The binder covers a largely hydrophobic surface on a bacterial cyclase, where two stretches of loop and a neighboring helix offer nonpolar side chains, with a few charged residues among them. Every structure and every effect on binding described here is a computed estimate, and none has been measured.

The target sequence is: MGRGRRQRTVAAIIRAAPKKKWSPPVAGAEQSIYVGVRPETLFSVITDYESYPQFLSDMEDAKVVSRDGSVVEVEFTLNLIKRVRYTLRLTEEAPNKVSWSLVEGMFKRNDGSWRLVEQPDGRTKATYRIELAVGVFLPGAIVHRLVGQTLPATLEAFRDRAEAQAIEKGPGFVDEAGSEDSP

The starting design, a 63-residue minibinder, is: DEEDEEIFKLLEKAMKKTLKEASPEDRKKVIDMFFIIATLLFAGNKEARKEYAKRIKKIVKNL

Predicted structure:
């Protein structure tokens, strides 16, 4: 019955997010990494949703629940203190972009994208952007720690997965100079 | 760990404040969100996750 019951409960929660630093909604986070594969290879890793549990810690399950061309709905299950489920609707724009929005689940908003840009040296610059709204007050120090710990680790996991796949299936060596000399 | 304890104290304050202002309908969602946030804050530290989950449960019982 508090004084904030009317409409400003949501606004107060967001605005009461902490000290005035860069306590942007987590939704403001964006980070780029360079991945030693072509965009097509990284795109295939990003869109292989049902393999996420193999390389993302805390991901228990990922199920494609529908697909209509380039639009896919995927239900993710995280194994945290509790099992957390949410469904994203992803739009795949091969090989350069995947974007998504929240269909249902734990968050108020979970929108984001990967953008993959081939570099002159053949690597991919992968830019991950996420807008996440959780309907609770969080001090800026907590938001900063969440972003500082979880986002880089996630991006590194995708890079490692993609580079490992490229080694396994990559050019395979077809370097004439190297293989002709084998015992 | 001193840094972990300071972060958790901030989380406790945020949780108590949010729960005081939450409607009865929203209380469970708020509590679940704070469990998730705590788990994410202590990724890779199973002992901290267990300890802070217990402390969150205790706080909720006192409300």
């Amino acid at each position: 019955m508090g004084r904030g019951r009317r409409q400003r409960t949501v606004a107060a929660i967001i605005r009461a997010a902490p000290k005035k630093k860069w306590s942007p909604p987590v939704a403001g986070a964006e980070q780029s990494i360079y991945v030693g594969v072509r965009p097509e290879t990284l795109f295939s890793v990003i869109t292989d949703y049902e393999s996420y549990p193999q390389f993302l810690s805390d991901m228990e399950d990922a199920k494609v629940v529908s697909r209509d061309g380039s639009v896919v709905e995927v239900e993710f299950t995280l194994n945290l203190i509790k099992r957390v489920r949410y469904t994203l609707r992803l739009t795949e724009e091969a090989p350069n972009k995947v974007s998504w929005s929240l269909v249902e689940g734990m968050f108020k908003r979970n929108d984001g994208s990967w953008r993959l840009v081939e570099q002159p040296d053949g690597r991919t610059k992968a830019t991950y952007r996420i807008e996440l709204a959780v309907g609770v007050f969080l001090p800026g120090a907590i938001v900063h720690r969440l972003v500082g710990q979880t986002l880089p680790a996630t991006l590194e996991a995708f890079r490692d997965r993609a580079e490992a796949q490229a080694i396994e299936k990559g050019p395979g060596f077809v370097d004439e100079a190297g293989s002709e000399d084998s015992p | 760990d001193e840094e972990d304890e300071e972060i958790f104290k901030l989380l406790e304050k945020a949780m108590k404040k949010t729960l005081k202002e939450a409607s009865p309908e929203d209380r469970k969602k708020v509590i679940d969100m704070f469990f998730i946030i705590a788990t994410l804050l202590f990724a890779g530290n199973k002992e901290a996750r267990k300890e802070y989950a217990k402390r969150i449960k205790k706080i909720v019982k006192n409300l």

The binder's second helix lies across the target's Leu80, Ile81, Met106, Val136 and Leu138. Its first helix meets the target's Pro139, Ile142 and Arg145, and its third reaches Asp58 and Ile81. Each candidate edits the parent sequence, meaning the best binder so far, and is compared with it.

Problem: Is a candidate with Phe35Glu, Ile36Leu and Arg49Lys predicted to bind less well than the parent sequence?

Solution: Yes, weaker binding is predicted. Glu35 puts a charge against the target's nonpolar Ile81, though it also reaches Lys82. Leu36 trades the target's Leu80 for Phe107, while Lys49 keeps the salt bridge to Asp58. The whole binder shifts, so blame is hard to assign.

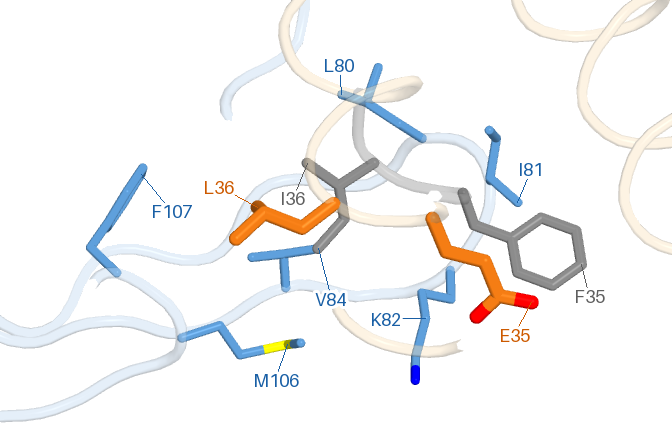
Ile36Leu and Phe35Glu near the target's Leu80, Ile81, Lys82 and Met106, with old side chains gray, new ones orange and target residues blue. Throughout, dashed lines are the polar contacts of just the one model drawn; the discussion ignores those that don't recur across predictions.

Problem: How would Leu10Tyr change the interaction with the target?

Solution: It is predicted to weaken it. In the first helix, Tyr10 keeps leucine's contact with the target's Ile142 and adds Ala141, but the binder's neighboring Leu11 loses Ile142. The ring may be too bulky here.

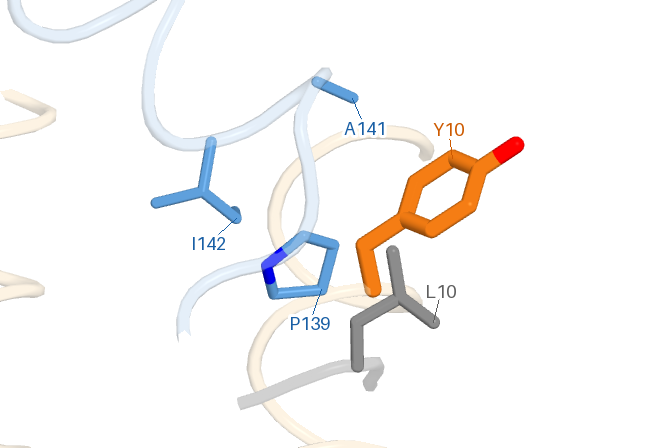
Leu10Tyr beside the target's Pro139, Ala141 and Ile142.

Problem: Suppose someone swapped in Leu10Asn, Asp32Asn and Met33Thr. Would that be an upgrade for predicted binding?

Solution: No, a predicted downgrade. Asn10 sets a polar group against the target's Ile142, Asn32 reduces the salt bridge with Lys82 to a hydrogen bond, and the shorter Thr33 no longer reaches Met106. Any of these could contribute.

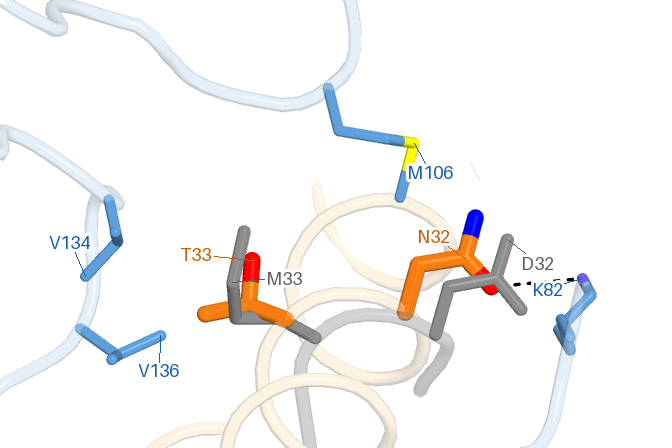
Met33Thr and Asp32Asn with the target's Lys82, Met106, Val134 and Val136.

Problem: Will Lys58Glu let the modelled binder engage the target more strongly?

Solution: No, about as strongly, by the prediction. Position 58, in the binder's third helix, has no lasting target contact with either charge, which probably explains the indifference. The parent sequence stays.

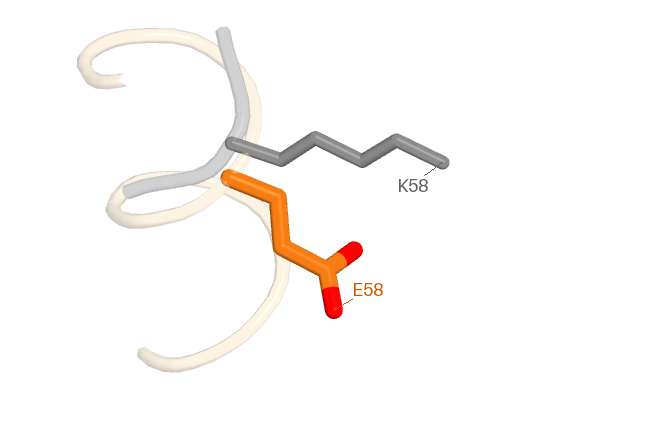
Lys58Glu, with no target residue close enough to draw.

Problem: Is weaker binding expected from Val30Met, Phe34Ala and Phe42Tyr?

Solution: Yes, much weaker binding is expected. Met30 still rests on the target's Val136, but Ala34 loses the contact that the phenylalanine ring made there. In the binder's loop, position 42 loses its faint touch on the target's Arg145, and nearby Leu41 lets go of the target's Ile142. The missing ring is a plausible cause, though it is not isolated.

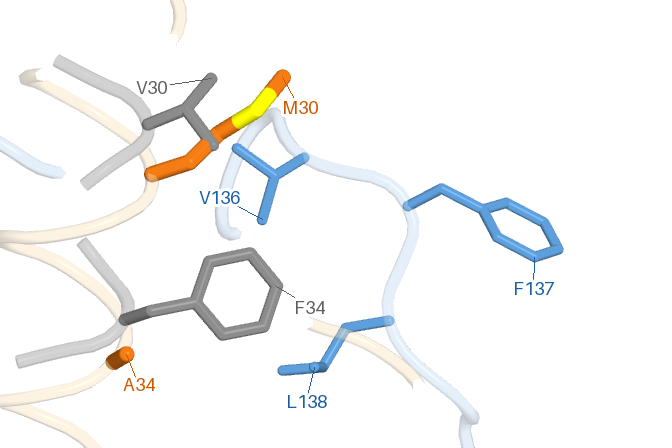
Val30Met and Phe34Ala by the target's Val136, Phe137 and Leu138.

Problem: What would Met33Gln do to the interaction?

Solution: It is expected to weaken it. Met33, in the second helix, nestles among the target's Met106, Val134 and Val136. Glutamine keeps only Val136 and hydrogen-bonds to the Met106 backbone. That bond apparently cannot repay the loss of nonpolar packing.

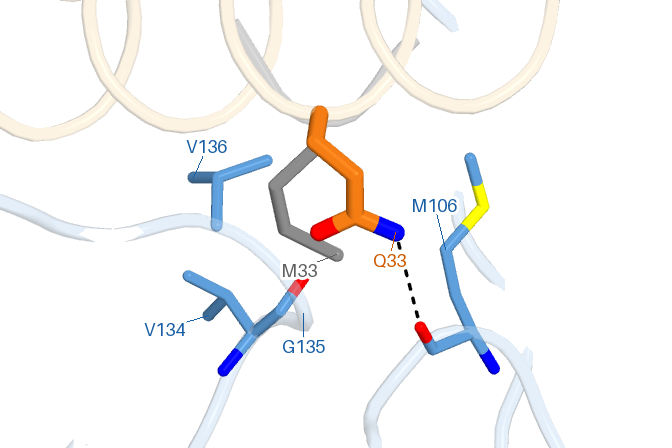
Met33Gln among the target's Met106, Val134, Gly135 and Val136.

Problem: Suppose someone introduced Glu2Pro, Glu6Arg and Phe35Leu. Would computed binding get an upgrade?

Solution: Yes, a predicted upgrade, and this candidate becomes the parent sequence. The contacts do not explain why. Positions 2 and 6 make no lasting contact before or after, and Leu35 only grazes the target's Ile81, against which phenylalanine sat firmly.

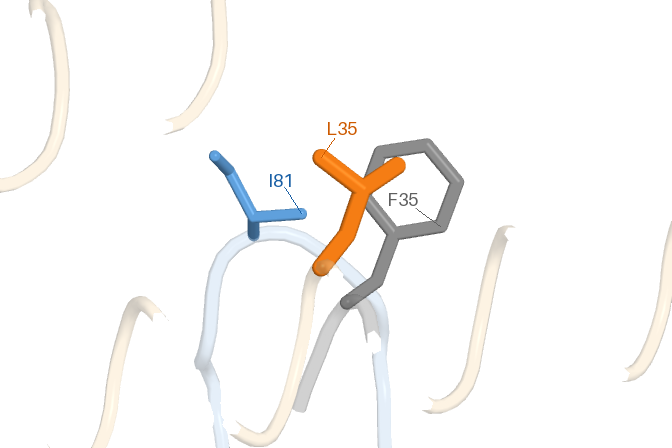
Phe35Leu next to the target's Ile81.

Problem: Will Met33Gln, Phe34Lys and Ala43Val make the modelled binder engage more strongly?

Solution: No, far less strongly in the prediction, which finds no reliable placement for the binder. In the parent sequence, Met33 and Phe34 together cover the target's Met106, Val134, Val136 and Leu138, while Ala43 just brushes Gln149. Putting an amide and a charge on that greasy patch probably does the damage.

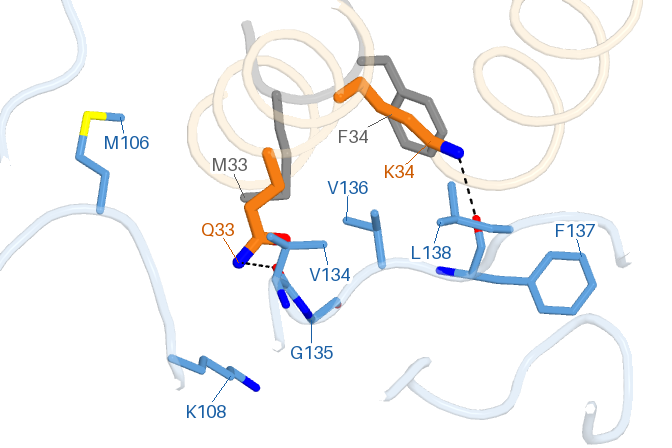
Met33Gln and Phe34Lys with the target's Met106, Val134, Val136 and Leu138.

Problem: Is the Lys9Gln, Asp32Glu and Phe34Tyr candidate expected to bind less well?

Solution: No, comparable binding is expected, and the edits are not kept. Glu32 preserves the salt bridge to the target's Lys82. Tyr34 stays on the target's Val136, exchanging contact with Leu138 for a hydrogen bond to the Phe137 backbone. Position 9 remains out of steady contact.

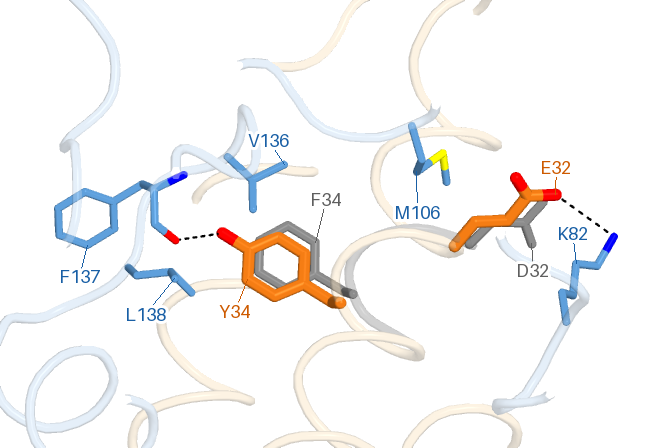
Phe34Tyr and Asp32Glu with the target's Lys82, Val136, Phe137 and Leu138.

Problem: How would Phe34Tyr and Leu40Met change the interaction?

Solution: They are predicted to strengthen it, and both are carried forward. Tyr34 again bonds to the target's Phe137 backbone. Met40 keeps leucine's contact with the target's Leu80, extends to Leu146, and bonds through its backbone to Thr150. Since the previous tyrosine candidate was neutral, methionine's longer reach may be what helps, but neither edit is tested alone.

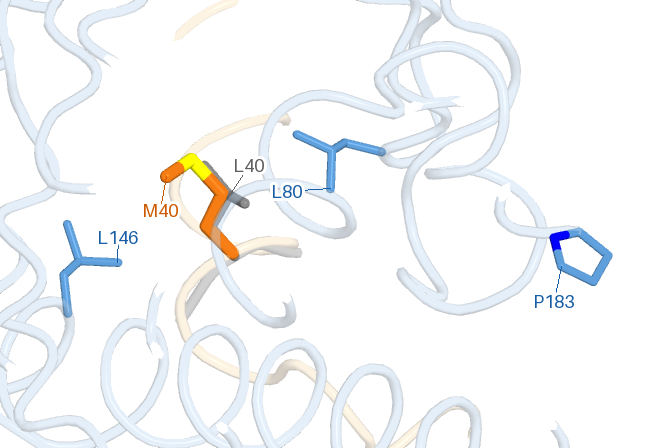
Leu40Met near the target's Leu80 and Leu146.

Problem: Suppose someone swapped in Thr39Lys, Leu41Met and Phe42Met. Would that be an upgrade?

Solution: No, a large predicted downgrade. Lys39 still lies on the target's Leu80 and Ile81, but its hydrogen bond moves from the backbone of Leu80 to that of Asn79. The new methionines keep their predecessors' contacts, while the binder's Met40 loses its bond to the target's Thr150. A long, charged residue may fit poorly where threonine sat, though the contacts change little for so large a drop.

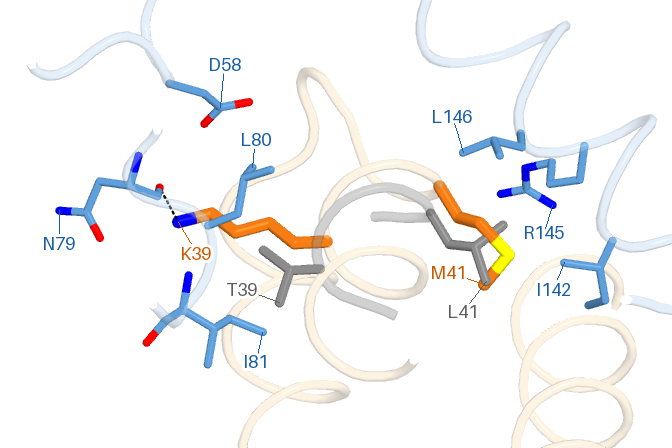
Leu41Met and Thr39Lys with the target's Asn79, Leu80, Ile81, Ile142, Arg145 and Leu146.

Problem: Will Ala14Ile and Ala43Gln let the modelled binder engage more strongly?

Solution: No, less strongly, according to the prediction. Ile14 meets the same target residues as alanine, Phe137 and Pro139, and Gln43 gains a hydrogen bond to Thr150. Crowding at position 14 is conceivable, but the contacts do not account for the loss.

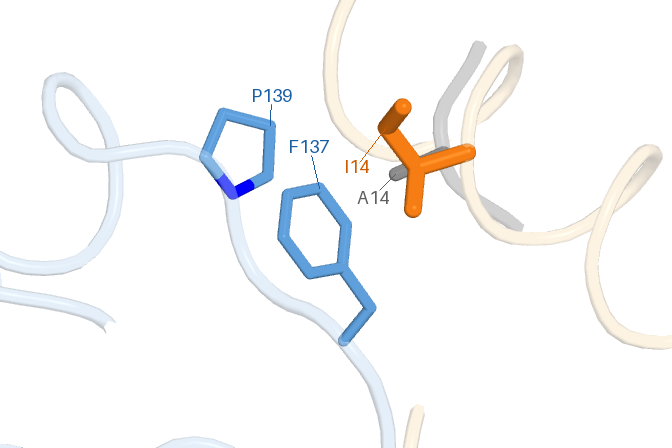
Ala14Ile against the target's Phe137 and Pro139.

Problem: Is the Leu10Ile candidate predicted to bind less well than the parent sequence?

Solution: No, better binding is predicted, so Ile10 is kept. In this parent, Leu10 only skims the target's Pro139, Ala141 and Ile142, whereas isoleucine settles onto Pro139 and Ile142. The binder's Leu41 also regains a backbone hydrogen bond with the target's Arg145. Branching closer to the backbone seems to fill this spot without tyrosine's bulk or asparagine's polarity.

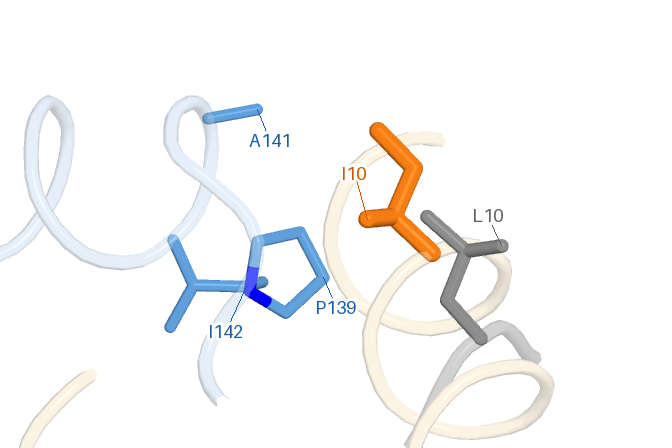
Leu10Ile beside the target's Pro139, Ala141 and Ile142.

Problem: How would Glu21Ser change the interaction?

Solution: It likely wouldn't change the predicted binding. Neither side chain at this first-helix position holds a contact with the target, and the parent sequence stands.

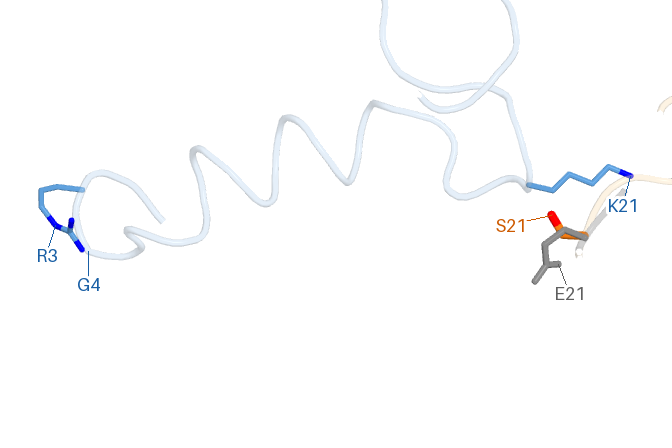
Glu21Ser with the target's Arg3, Gly4 and Lys21.

Problem: Suppose someone made Asp32Ile and Tyr34Phe. Would that upgrade the computed binding?

Solution: No, it is a large predicted downgrade. Ile32 touches the target's Lys82 but cannot form a salt bridge. Phe34 recovers the target's Leu138 but gives up the bond to Phe137. Earlier parents accommodate phenylalanine, which casts suspicion on the lost charge, although the edits are not separated.

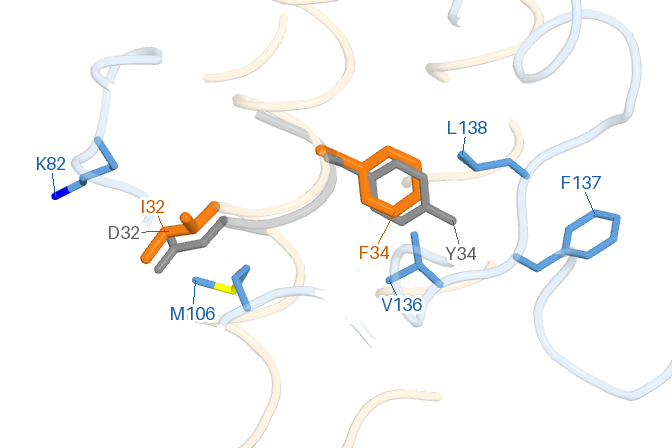
Tyr34Phe and Asp32Ile with the target's Lys82, Val136, Phe137 and Leu138.

Problem: Will Thr18Val, Lys29Phe and Phe42Tyr let the modelled binder engage more strongly?

Solution: No, it is expected to engage about as strongly, and the edits are dropped. Val18 trades a light touch on the target's Phe137 for contact with Trp22. Phe29 reaches the target's Lys108 and Gly135, where lysine had no steady partner, and Tyr42 grazes Arg145 as phenylalanine did. These peripheral additions seem to bring no net benefit.

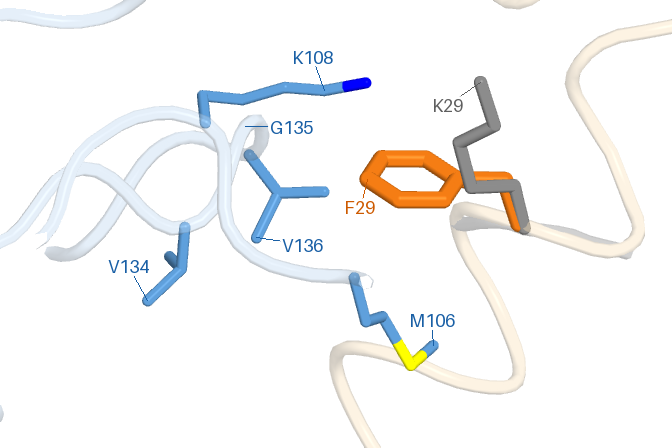
Lys29Phe near the target's Lys108 and Gly135, with the old binder laid onto the new pose.

The best design overall is the Leu10Ile candidate, which also carries Glu2Pro, Glu6Arg, Phe34Tyr, Phe35Leu and Leu40Met. It has a confidently modelled interface and is predicted to bind far better than the starting design.

Its sequence is: DPEDERIFKILEKAMKKTLKEASPEDRKKVIDMYLIIATMLFAGNKEARKEYAKRIKKIVKNL

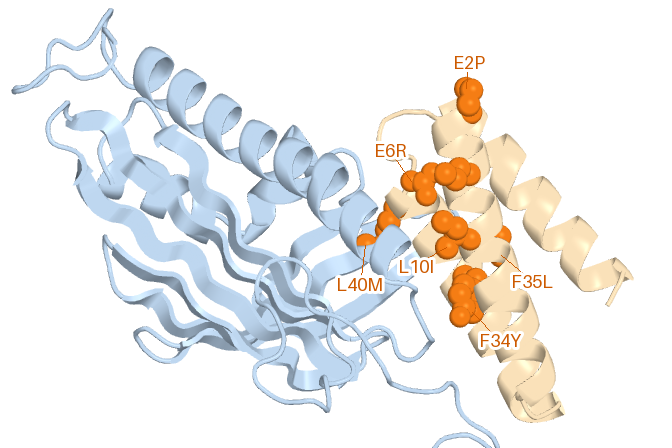
The final complex, with the target pale blue, the binder pale orange and side chains that differ from the start as orange spheres.

For this target, the predictions favor a nonpolar second helix supported by a few well-placed polar contacts. The binder's Met33 covers the target's Met106, Val134 and Val136, and an aromatic ring at position 34 rests on Val136, with tyrosine adding a bond to the Phe137 backbone. The binder's Ile36, Ile37, Met40 and Leu41 extend this face over the target's Leu80, Leu138 and Leu146. In the first helix, Ile10 suits the target's Pro139 and Ile142, with a small residue retained at position 14.

The favored designs also keep an acid at position 32 for the target's Lys82 and threonine at 39 for the Leu80 backbone, along with salt bridges from the binder's Asp4 and Arg49 to the target's Arg145 and Asp58. Single edits argue against tyrosine at position 10 and glutamine at 33. Combined edits suggest, less certainly, avoiding an uncharged residue at 32, loss of the ring at 34, and lysine at 39.